Student: I want to understand the surface this binder covers before we change anything. The target is a MEDS domain-containing protein from Bacillaceae, and the binder is a 64-residue minibinder made of three helices.
Target sequence: MKKTLPLTKYINVPDTAHILYLYNKKEIYLKNLMAYIKAGIYHHHHIMIIENASVYVEAGKLIRQLFSKEEQKLISYIDNDTFYNNHGNFISHNIVEHFGKILSPLRNDHISVRTWANVQWRNQENIEAELAAHEKVADCSIKDMGIMSVCSYSSSSISASLETRLMQSHEFLMTDEEFVLSPLYGNFVNH
Starting binder sequence: MSDKYLEELKALGAVTEEEFDKALEEAIKEFFKNDKDIITMDDFDKLAEKVVEKFKKGELKDEN

In silico complex, binder last:
Amino acid sequence: MKKTLPLTKYINVPDTAHILYLYNKKEIYLKNLMAYIKAGIYHHHHIMIIENASVYVEAGKLIRQLFSKEEQKLISYIDNDTFYNNHGNFISHNIVEHFGKILSPLRNDHISVRTWANVQWRNQENIEAELAAHEKVADCSIKDMGIMSVCSYSSSSISASLETRLMQSHEFLMTDEEFVLSPLYGNFVNH
Amino acid sequence: MSDKYLEELKALGAVTEEEFDKALEEAIKEFFKNDKDIITMDDFDKLAEKVVEKFKKGELKDEN
């Protein structure tokens, strides 16, 4: 009944869009990542991919097959465990600072950027509260920077309570099959 | 890369796709342990080339 809406092929979003992607199937996840990259290249955005290394082995093969060497210059990668857990734990202010650090050279050169980030954490006390708090701060940062950002979570790795709280900090909700306005996003629905 | 690098090794009977992918994953993780924040696709290709060379020299395939 509901349409499958790839993020980038048939979907127009604001150029400052914060998207929560609750994924399930790896094959569809990679297809959506390739479509995100393709749209970014079309718009002359740099694409920063924050992703698990085993997944990026597969994504890198697809990138090599689908995009020219010139187009590939717009693509950068960082391991998501390194990005999110650099100090051993998931600590939001360190992550926000790290995000600013990796994007600063591009922004200083006036390069338009979009990000795709598979959020990664380690076993940590109160992790779901930390994740929800982090994404609330991250939403402000993304708005201030004026970039498009996908934040992905495995639908099997987080609780329904956490999913609900994440919907409060993201303008859009994406699944393997759906793309919708987040019904719980705070103040942006009223604009 | 999957086509070029992996197919060369398969033609030599040196590696399965799973073995190649795991070695490349480990090379990526080692890269980030040693102080780099991001990699380009050129860096990714260089890591793949290193993995191919290690398999050709027999340095990664212990089970054979």
């Amino acid at each position: 009944m509901k349409k499958t809406l790839p993020l980038t092929k048939y979907i127009n979003v604001p150029d400052t869009a914060h998207i929560l992607y609750l994924y399930n199937k790896k094959e569809i996840y990679l297809k959506n990542l390739m479509a995100y990259i393709k749209a970014g290249i079309y718009h002359h955005h740099h694409i920063m991919i924050i992703e698990n290394a085993s997944v990026y082995v597969e994504a890198g093969k697809l990138i090599r097959q689908l995009f020219s060497k010139e187009e590939q210059k717009l693509i950068s990668y960082i391991d998501n465990d390194t990005f999110y857990n650099n100090h051993g734990n998931f600590i939001s202010h360190n992550i926000v600072e790290h995000f600013g650090k990796i994007l600063s050279p591009l922004r200083n050169d006036h390069i338009s950027v979009r990000t795709w980030a598979n959020v990664q954490w380690r076993n940590q006390e109160n992790i779901e509260a930390e994740l929800a708090a982090h994404e609330k701060v991250a939403d402000c940062s993304i708005k201030d920077m004026g970039i498009m950002s996908v934040c992905s979570y495995s639908s099997s790795s987080i609780s329904a309570s956490l999913e609900t709280r994440l919907m409060q900090s993201h303008e859009f909700l994406m699944t393997d099959e759906e793309f919708v306005l987040s019904p719980l996003y705070g103040n942006f629905v009223n604009h | 890369m999957s086509d070029k690098y992996l197919e060369e090794l398969k033609a030599l009977g040196a590696v399965t796709e799973e073995e190649f992918d795991k070695a490349l994953e480990e090379a990526i993780k080692e890269f980030f342990k040693n102080d780099k924040d991001i990699i380009t696709m050129d860096d990714f290709d260089k890591l793949a080339e290193k993995v191919v060379e290690k398999f050709k020299k027999g340095e990664l395939k212990d089970e054979n």
What does the binder sit on?

Tutor: Mostly one helix of the target and the strand beside it. The helix offers small and greasy residues, Ala53, Val57 and Ile63, along with Tyr56 and two basic ones, Lys61 and Arg64. The strand runs from Ile75 to Asp79, with Tyr77 in the middle. The binder's helix 2 lies over both, its helix 3 covers the helix near Gly60 and Arg64, and the loop between them meets Tyr77. Structures and binding effects alike are computed here: plausible, but never measured.

Student: Start with Glu18, on helix 2 of the binder. Assume E18K is introduced. Is binding to the target predicted to drop?

Tutor: No, it's predicted to stay about level, so the working design is unchanged. Neither Glu18 nor Lys18 has a steady contact with the target. Reversing a charge probably matters little where nothing on the target is near enough to feel it.

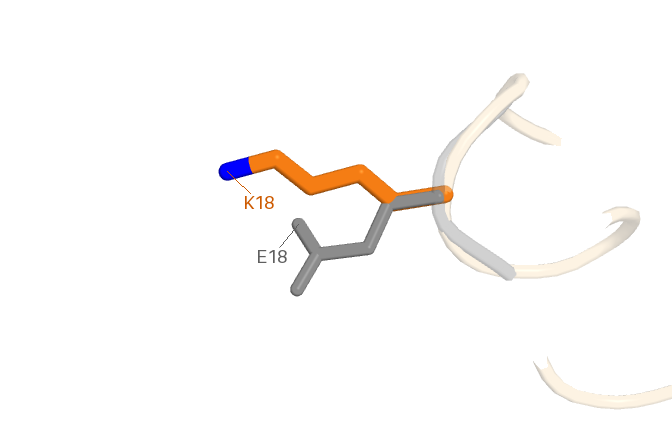
Close-up of E18K, old side chain gray and new one orange; no target residue, which would be blue, is close enough to be drawn. Only one of the repeated predictions is pictured each time, with dashes for its possible hydrogen bonds; the description keeps to bonds found in a majority of the models.

Student: Next, three substitutions together: F32Y on helix 2, T40E in the loop and M41A on helix 3. How would binding to the target shift?

Tutor: It would likely weaken, and by a large margin, so the working design stays. Before the change, the binder's Phe32 lies against the target's Tyr77, Ile78, Asp79 and Thr82, Met41 covers Gly60, Ile63 and Gln72, and Thr40 only grazes Ile75. The candidate has no reliably predicted placement, so its new contacts can't be read. Alanine is much smaller than methionine and may leave a gap, but the three changes can't be separated.

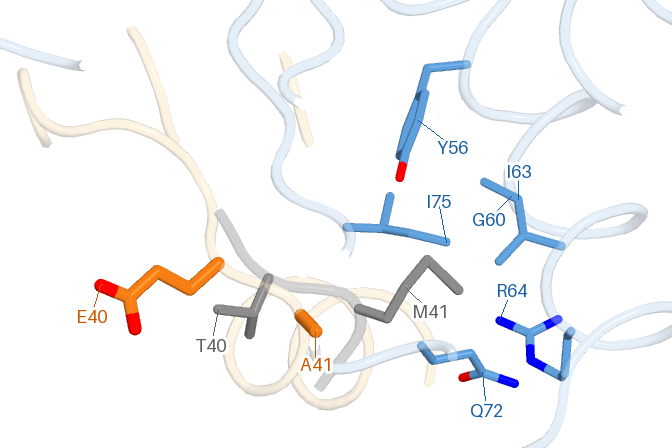
Close-up of M41A and T40E, the candidate laid onto the earlier design's pose, near the target's Tyr56, Gly60, Ile63, Arg64, Gln72 and Ile75.

Student: Phe44 on helix 3 rests on the target's Tyr56, Val57, Gly60 and Arg64. Does F44W disrupt the binder's association with the target?

Tutor: No, association is predicted to be essentially unaffected, and Phe44 stays in the working design. Trp44 keeps all four neighbors and adds Lys61. Both side chains are large and aromatic, which is probably why the swap is tolerated. The extra contact brings no predicted gain.

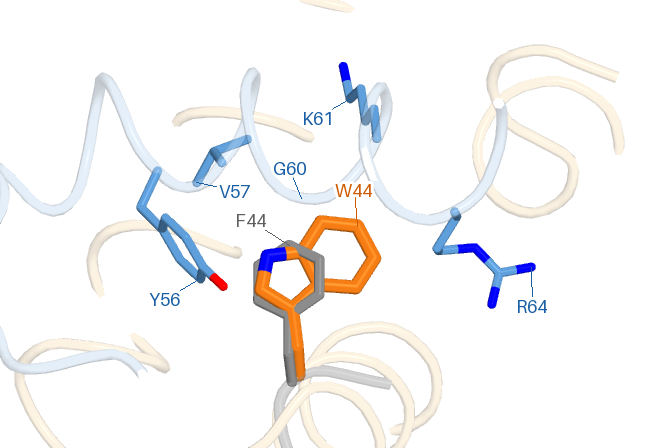
Close-up of F44W with the target's Tyr56, Val57, Gly60, Lys61 and Arg64.

Student: Glu25 on helix 2 lies over the target's Ala53 and Ser54. Assume E25A is introduced. Is binding predicted to drop?

Tutor: No, it's predicted to hold about level, and the working design keeps Glu25. Ala25 still reaches Ala53 and Ser54, and the binder's Ile38 picks up Ile78. Glu25 has no charged partner on the target, so losing its charge probably costs little.

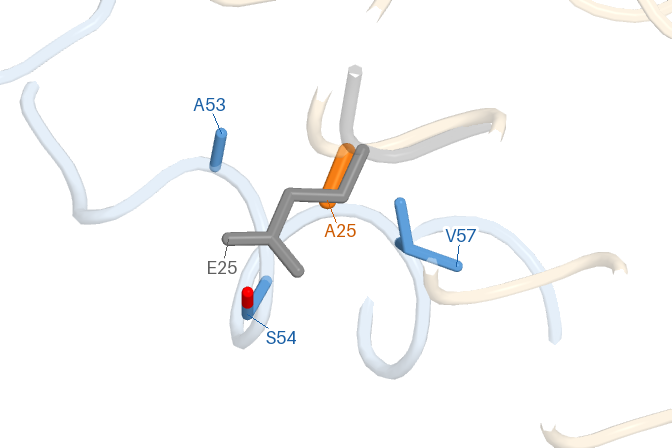
Close-up of E25A with the target's Ala53, Ser54 and Val57.

Student: Ile39, in the loop, sits against the target's Tyr77, and its backbone hydrogen-bonds to that residue's backbone. How would binding shift with I39L?

Tutor: It would probably strengthen, a plain predicted gain, so I39L is carried forward into the working design. Leu39 keeps both the backbone hydrogen bond and the contact with Tyr77, while neighboring Ile38 now also meets Ser76. Leucine is as greasy as isoleucine but differently shaped, which may suit this spot better. The contacts alone don't fully account for the gain.

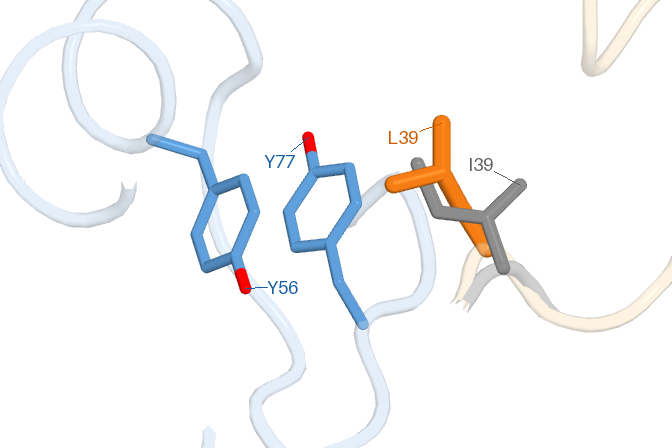
Close-up of I39L with the target's Tyr56 and Tyr77.

Student: From that new working design, take I38H in the loop with M41W and A48W on helix 3. Does this trio disrupt association with the target?

Tutor: No, association is predicted to be about unaffected, so none of the three is kept. His38 holds on to Ile78 but loses Ser76 and Ile102. Trp41 keeps Met41's neighbors and adds hydrogen bonds to Gln72 and, through its backbone, to Ile75. Trp48 reaches Lys61 and Arg64, where Ala48 made only slight contact with Arg64. Meanwhile the binder's Tyr5 and Phe44 lose contact with Arg64, and Phe44 also loses Val57. Gains and losses may offset each other.

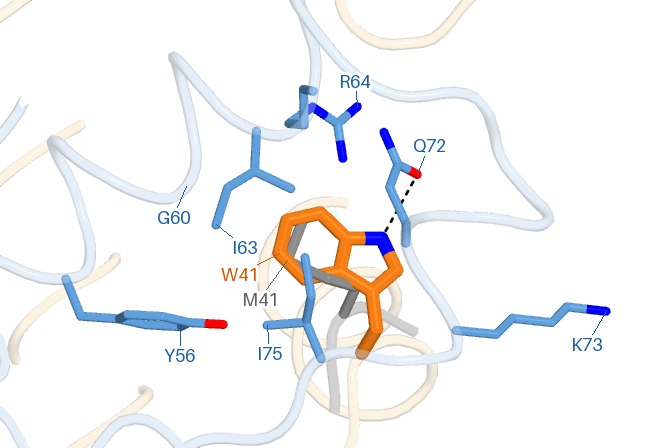
Close-up of M41W with the target's Tyr56, Gly60, Ile63, Arg64, Gln72, Lys73 and Ile75.

Student: Now three on helix 2: F20V, I28V and F32Y. Assume they are introduced together. Is binding predicted to drop?

Tutor: Yes, predicted to drop, and heavily, so the working design stands. Val20 loses Phe20's contact with the target's Lys61. Val28 still touches Ala53 and Tyr77, as Ile28 did. Tyr32 keeps Tyr77, Ile78 and Asp79, and its side chain even hydrogen-bonds to the backbone of Tyr77 and Asp79. The contacts don't explain so large a fall. The smaller valines may fill the interface less well, but no one change can be blamed.

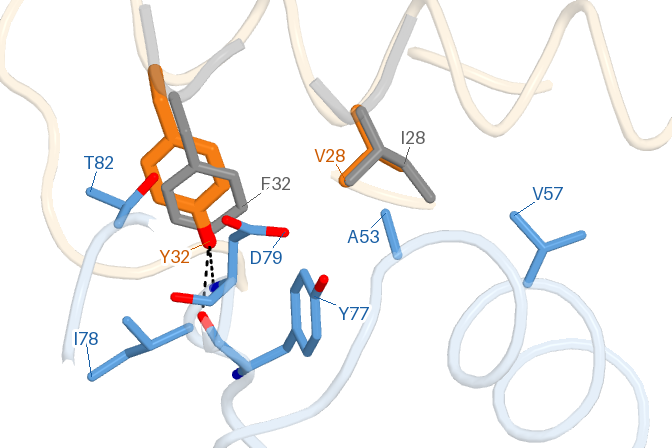
Close-up of F32Y and I28V with the target's Ala53, Val57, Tyr77, Ile78, Asp79 and Thr82.

Student: What about E25Q, I28W and F32Y, again all on helix 2? How would binding shift?

Tutor: It would likely weaken, again by a wide margin, and nothing is carried forward. The working design has Glu25 on Ala53 and Ser54, Ile28 on Ala53 and Tyr77, and Phe32 on the strand. With the candidate's placement uncertain, there are no new contacts to trust. Trp28 is far bulkier than isoleucine and may not fit, though that remains a guess within a trio.

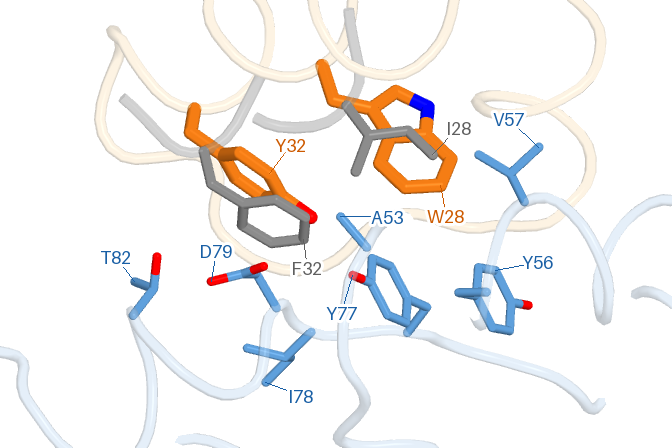
Close-up of I28W and F32Y with the target's Ala53, Tyr56, Val57, Tyr77, Ile78, Asp79 and Thr82.

Student: Then M1L at the binder's first residue, D3L on helix 1 and E17P on helix 2. Does this set disrupt association?

Tutor: No, association is predicted to be roughly unaffected, and the working design stays put. That is surprising, because Asp3 gives up a salt bridge with the target's Arg64 and Glu17 gives up one with Lys61. Tyr5 also lets go of Arg64, while Leu1 now rests on it. Perhaps these salt bridges, at the rim, contribute little, but the contacts don't settle it.

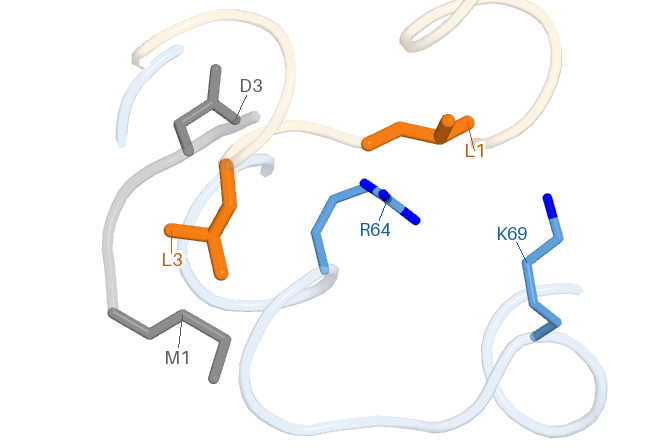
Close-up of M1L and D3L, the old binder laid onto the new pose, with the target's Arg64 and Lys69.

Student: Consider Y5E on helix 1, E26K on helix 2 and A48F on helix 3. Assume all three are introduced. Is binding predicted to drop?

Tutor: No, it's predicted to rise, plainly, and all three enter the working design. Glu5 loses Tyr5's contact with Arg64, and residue 26 has no steady contact before or after. Phe48 lies against Lys61 and Arg64, where Ala48 made only slight contact, and Met41 now meets Ile75. The larger aromatic at 48 is a plausible contributor, but the trio was never split.

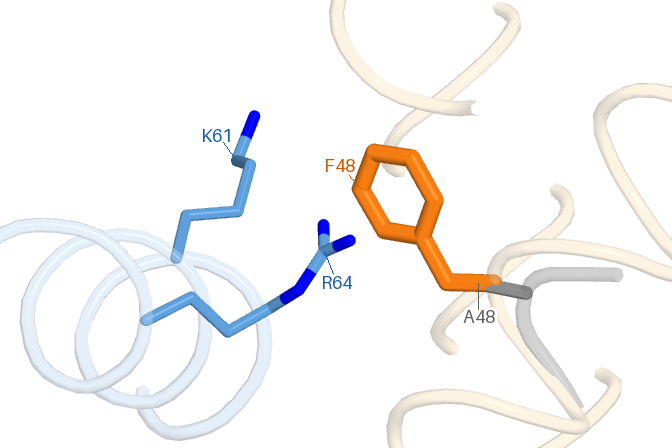
Close-up of A48F with the target's Lys61 and Arg64.

Student: In this new background, how would binding shift if E25A were tried again?

Tutor: It would probably not shift much, so Glu25 remains. Ala25 has only light contact with the target's Ala53, Ser54 and Val57, while the binder's Lys29 forms a salt bridge with Asp79. As before, the site seems not to depend on glutamate's charge.

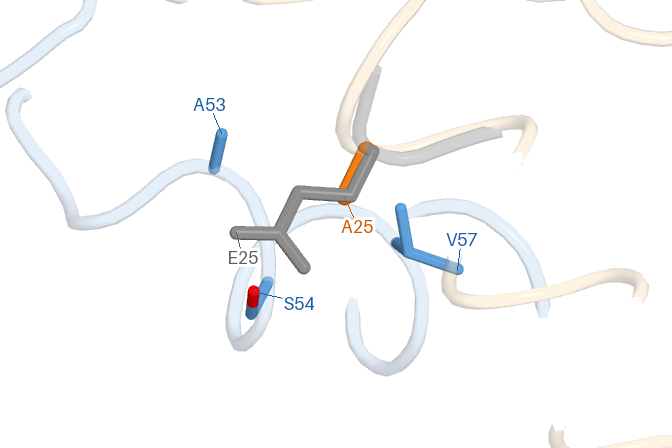
Close-up of E25A in the newer working design, with the target's Ala53, Ser54 and Val57.

Student: Asp37, in the loop, has slight contact with the target's Tyr77, Ile78 and His98. Does D37N disrupt association?

Tutor: No, association is predicted to be about unaffected, and Asp37 is kept. Asn37 loses only the faint touch on His98. The two side chains are nearly the same size, and the lost charge had no firm partner, which probably explains the small effect.

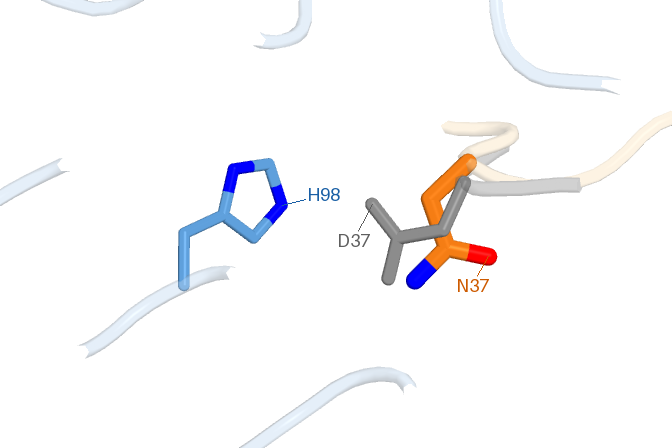
Close-up of D37N with the target's His98.

Student: Phe32 has only been changed in company. Assume F32L is introduced alone. Is binding predicted to drop?

Tutor: No, it's predicted to stay about level, though Phe32 is retained. Leu32 keeps Tyr77 but loses Ile78 and Asp79. Ile28 also loses Ala53, and Ile38 loses Ser76. A greasy side chain here may be enough, even a smaller one.

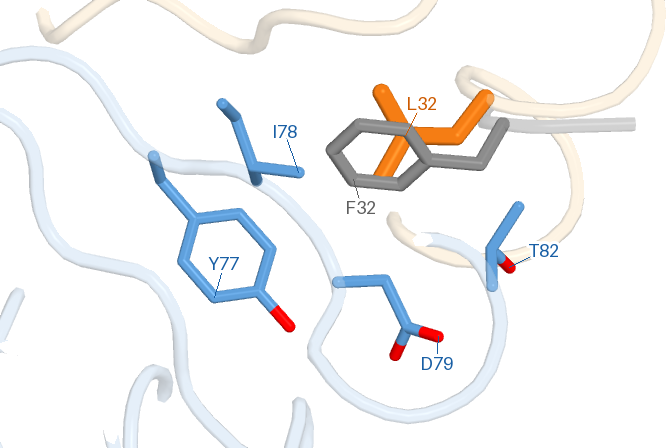
Close-up of F32L with the target's Tyr77, Ile78, Asp79 and Thr82.

Student: Now D21P, I28V and F32M, all on helix 2. How would binding shift?

Tutor: It would likely weaken, plainly, and the working design is unchanged. Pro21 loses Asp21's salt bridge with Lys61 and most of its contact with Val57. Val28 has only light contact with Ala53, Val57 and Tyr77, whereas Met32 keeps all of Phe32's neighbors. Glu17 and Phe48 lose Lys61 too. Proline commonly disturbs a helix, which may be part of the cause, but the changes came together.

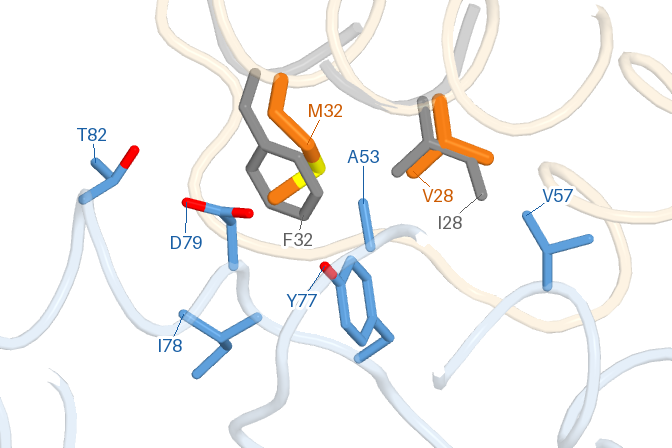
Close-up of F32M and I28V with the target's Ala53, Val57, Tyr77, Ile78, Asp79 and Thr82.

Student: And K29M and F32H on helix 2, with L39W in the loop? Does this combination disrupt association?

Tutor: Yes, association is predicted to be plainly disrupted, so all three are dropped. Met29 still covers Ala53, as Lys29 did. His32 keeps Tyr77 and Asp79 but loses Ile78. Trp39 keeps both the backbone hydrogen bond and the contact with Tyr77. Nearby, Ile38 loses Ser76, and Met41 trades Ile75 for Gly60. Histidine is more polar than phenylalanine and tryptophan bulkier than leucine, so either might fit poorly.

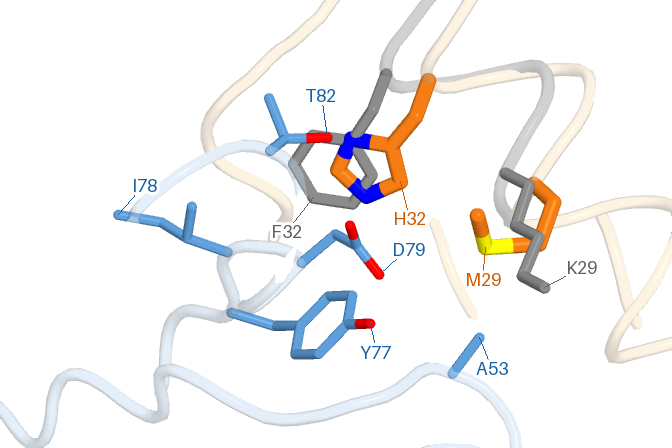
Close-up of F32H and K29M with the target's Ala53, Tyr77, Ile78, Asp79 and Thr82.

Student: Take E17S on helix 2 with M41E and F48Y on helix 3. Assume they are introduced. Is binding predicted to drop?

Tutor: Yes, predicted to drop, by a plain margin, and the working design stands. Ser17 loses Glu17's salt bridge with Lys61. Glu41 still touches Ile63, Gln72 and Ile75 and gains a hydrogen bond to Tyr56. Tyr48 keeps Lys61 and Arg64, but Phe44 loses Val57. Putting a charge beside two isoleucines is a likely cost, though not an isolated one.

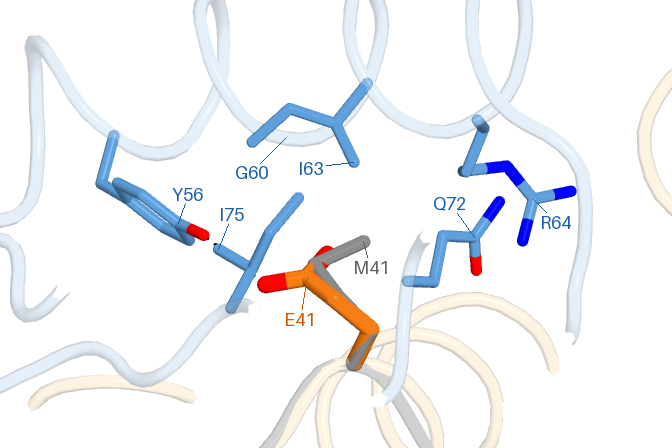
Close-up of M41E with the target's Tyr56, Gly60, Ile63, Arg64, Gln72 and Ile75.

Student: So which design is best overall?

Tutor: The one carrying I39L, Y5E, E26K and A48F, which is predicted to bind better than the starting design.
Final binder sequence: MSDKELEELKALGAVTEEEFDKALEKAIKEFFKNDKDILTMDDFDKLFEKVVEKFKKGELKDEN

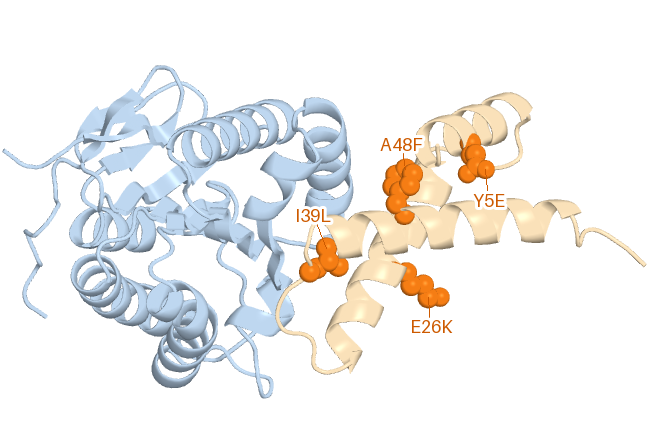
The whole final complex, target pale blue and binder pale orange, with the side chains that differ from the start as orange spheres.

Student: What, then, does this target want from a binder?

Tutor: The predictions favor a greasy core with acidic residues around it. At 39, leucine beats isoleucine against Tyr77, the clearest single lesson; tryptophan appeared only in a weaker trio. At 32, phenylalanine or leucine serves. Tyrosine sat in three sets that fell badly, so it is suspect but unproven, and histidine and methionine also appeared only in losing sets. At 28, isoleucine is the safe choice, since valine and tryptophan were never tried alone and always came with losses.

On helix 3, position 44 wants a large aromatic, phenylalanine or tryptophan. Position 41 suits methionine; tryptophan was tolerated in a mixed set, while alanine and glutamate came with losses. At 48, phenylalanine arrived with a gain, though its share is unknown.

Asp21 and Asp45 match the basic Lys61, Arg64 and Lys69 and look worth keeping, although Asp45 was never varied and Asp21 only in a trio. Asp3 and Glu17 seem less critical, since one set lost both salt bridges without a predicted cost. Positions 18, 25 and 37 tolerated their single substitutions, so they offer freedom rather than grip. Above all, avoid taking a kept contact as proof of a kept fit: several candidates held their neighbors and were still predicted to bind worse.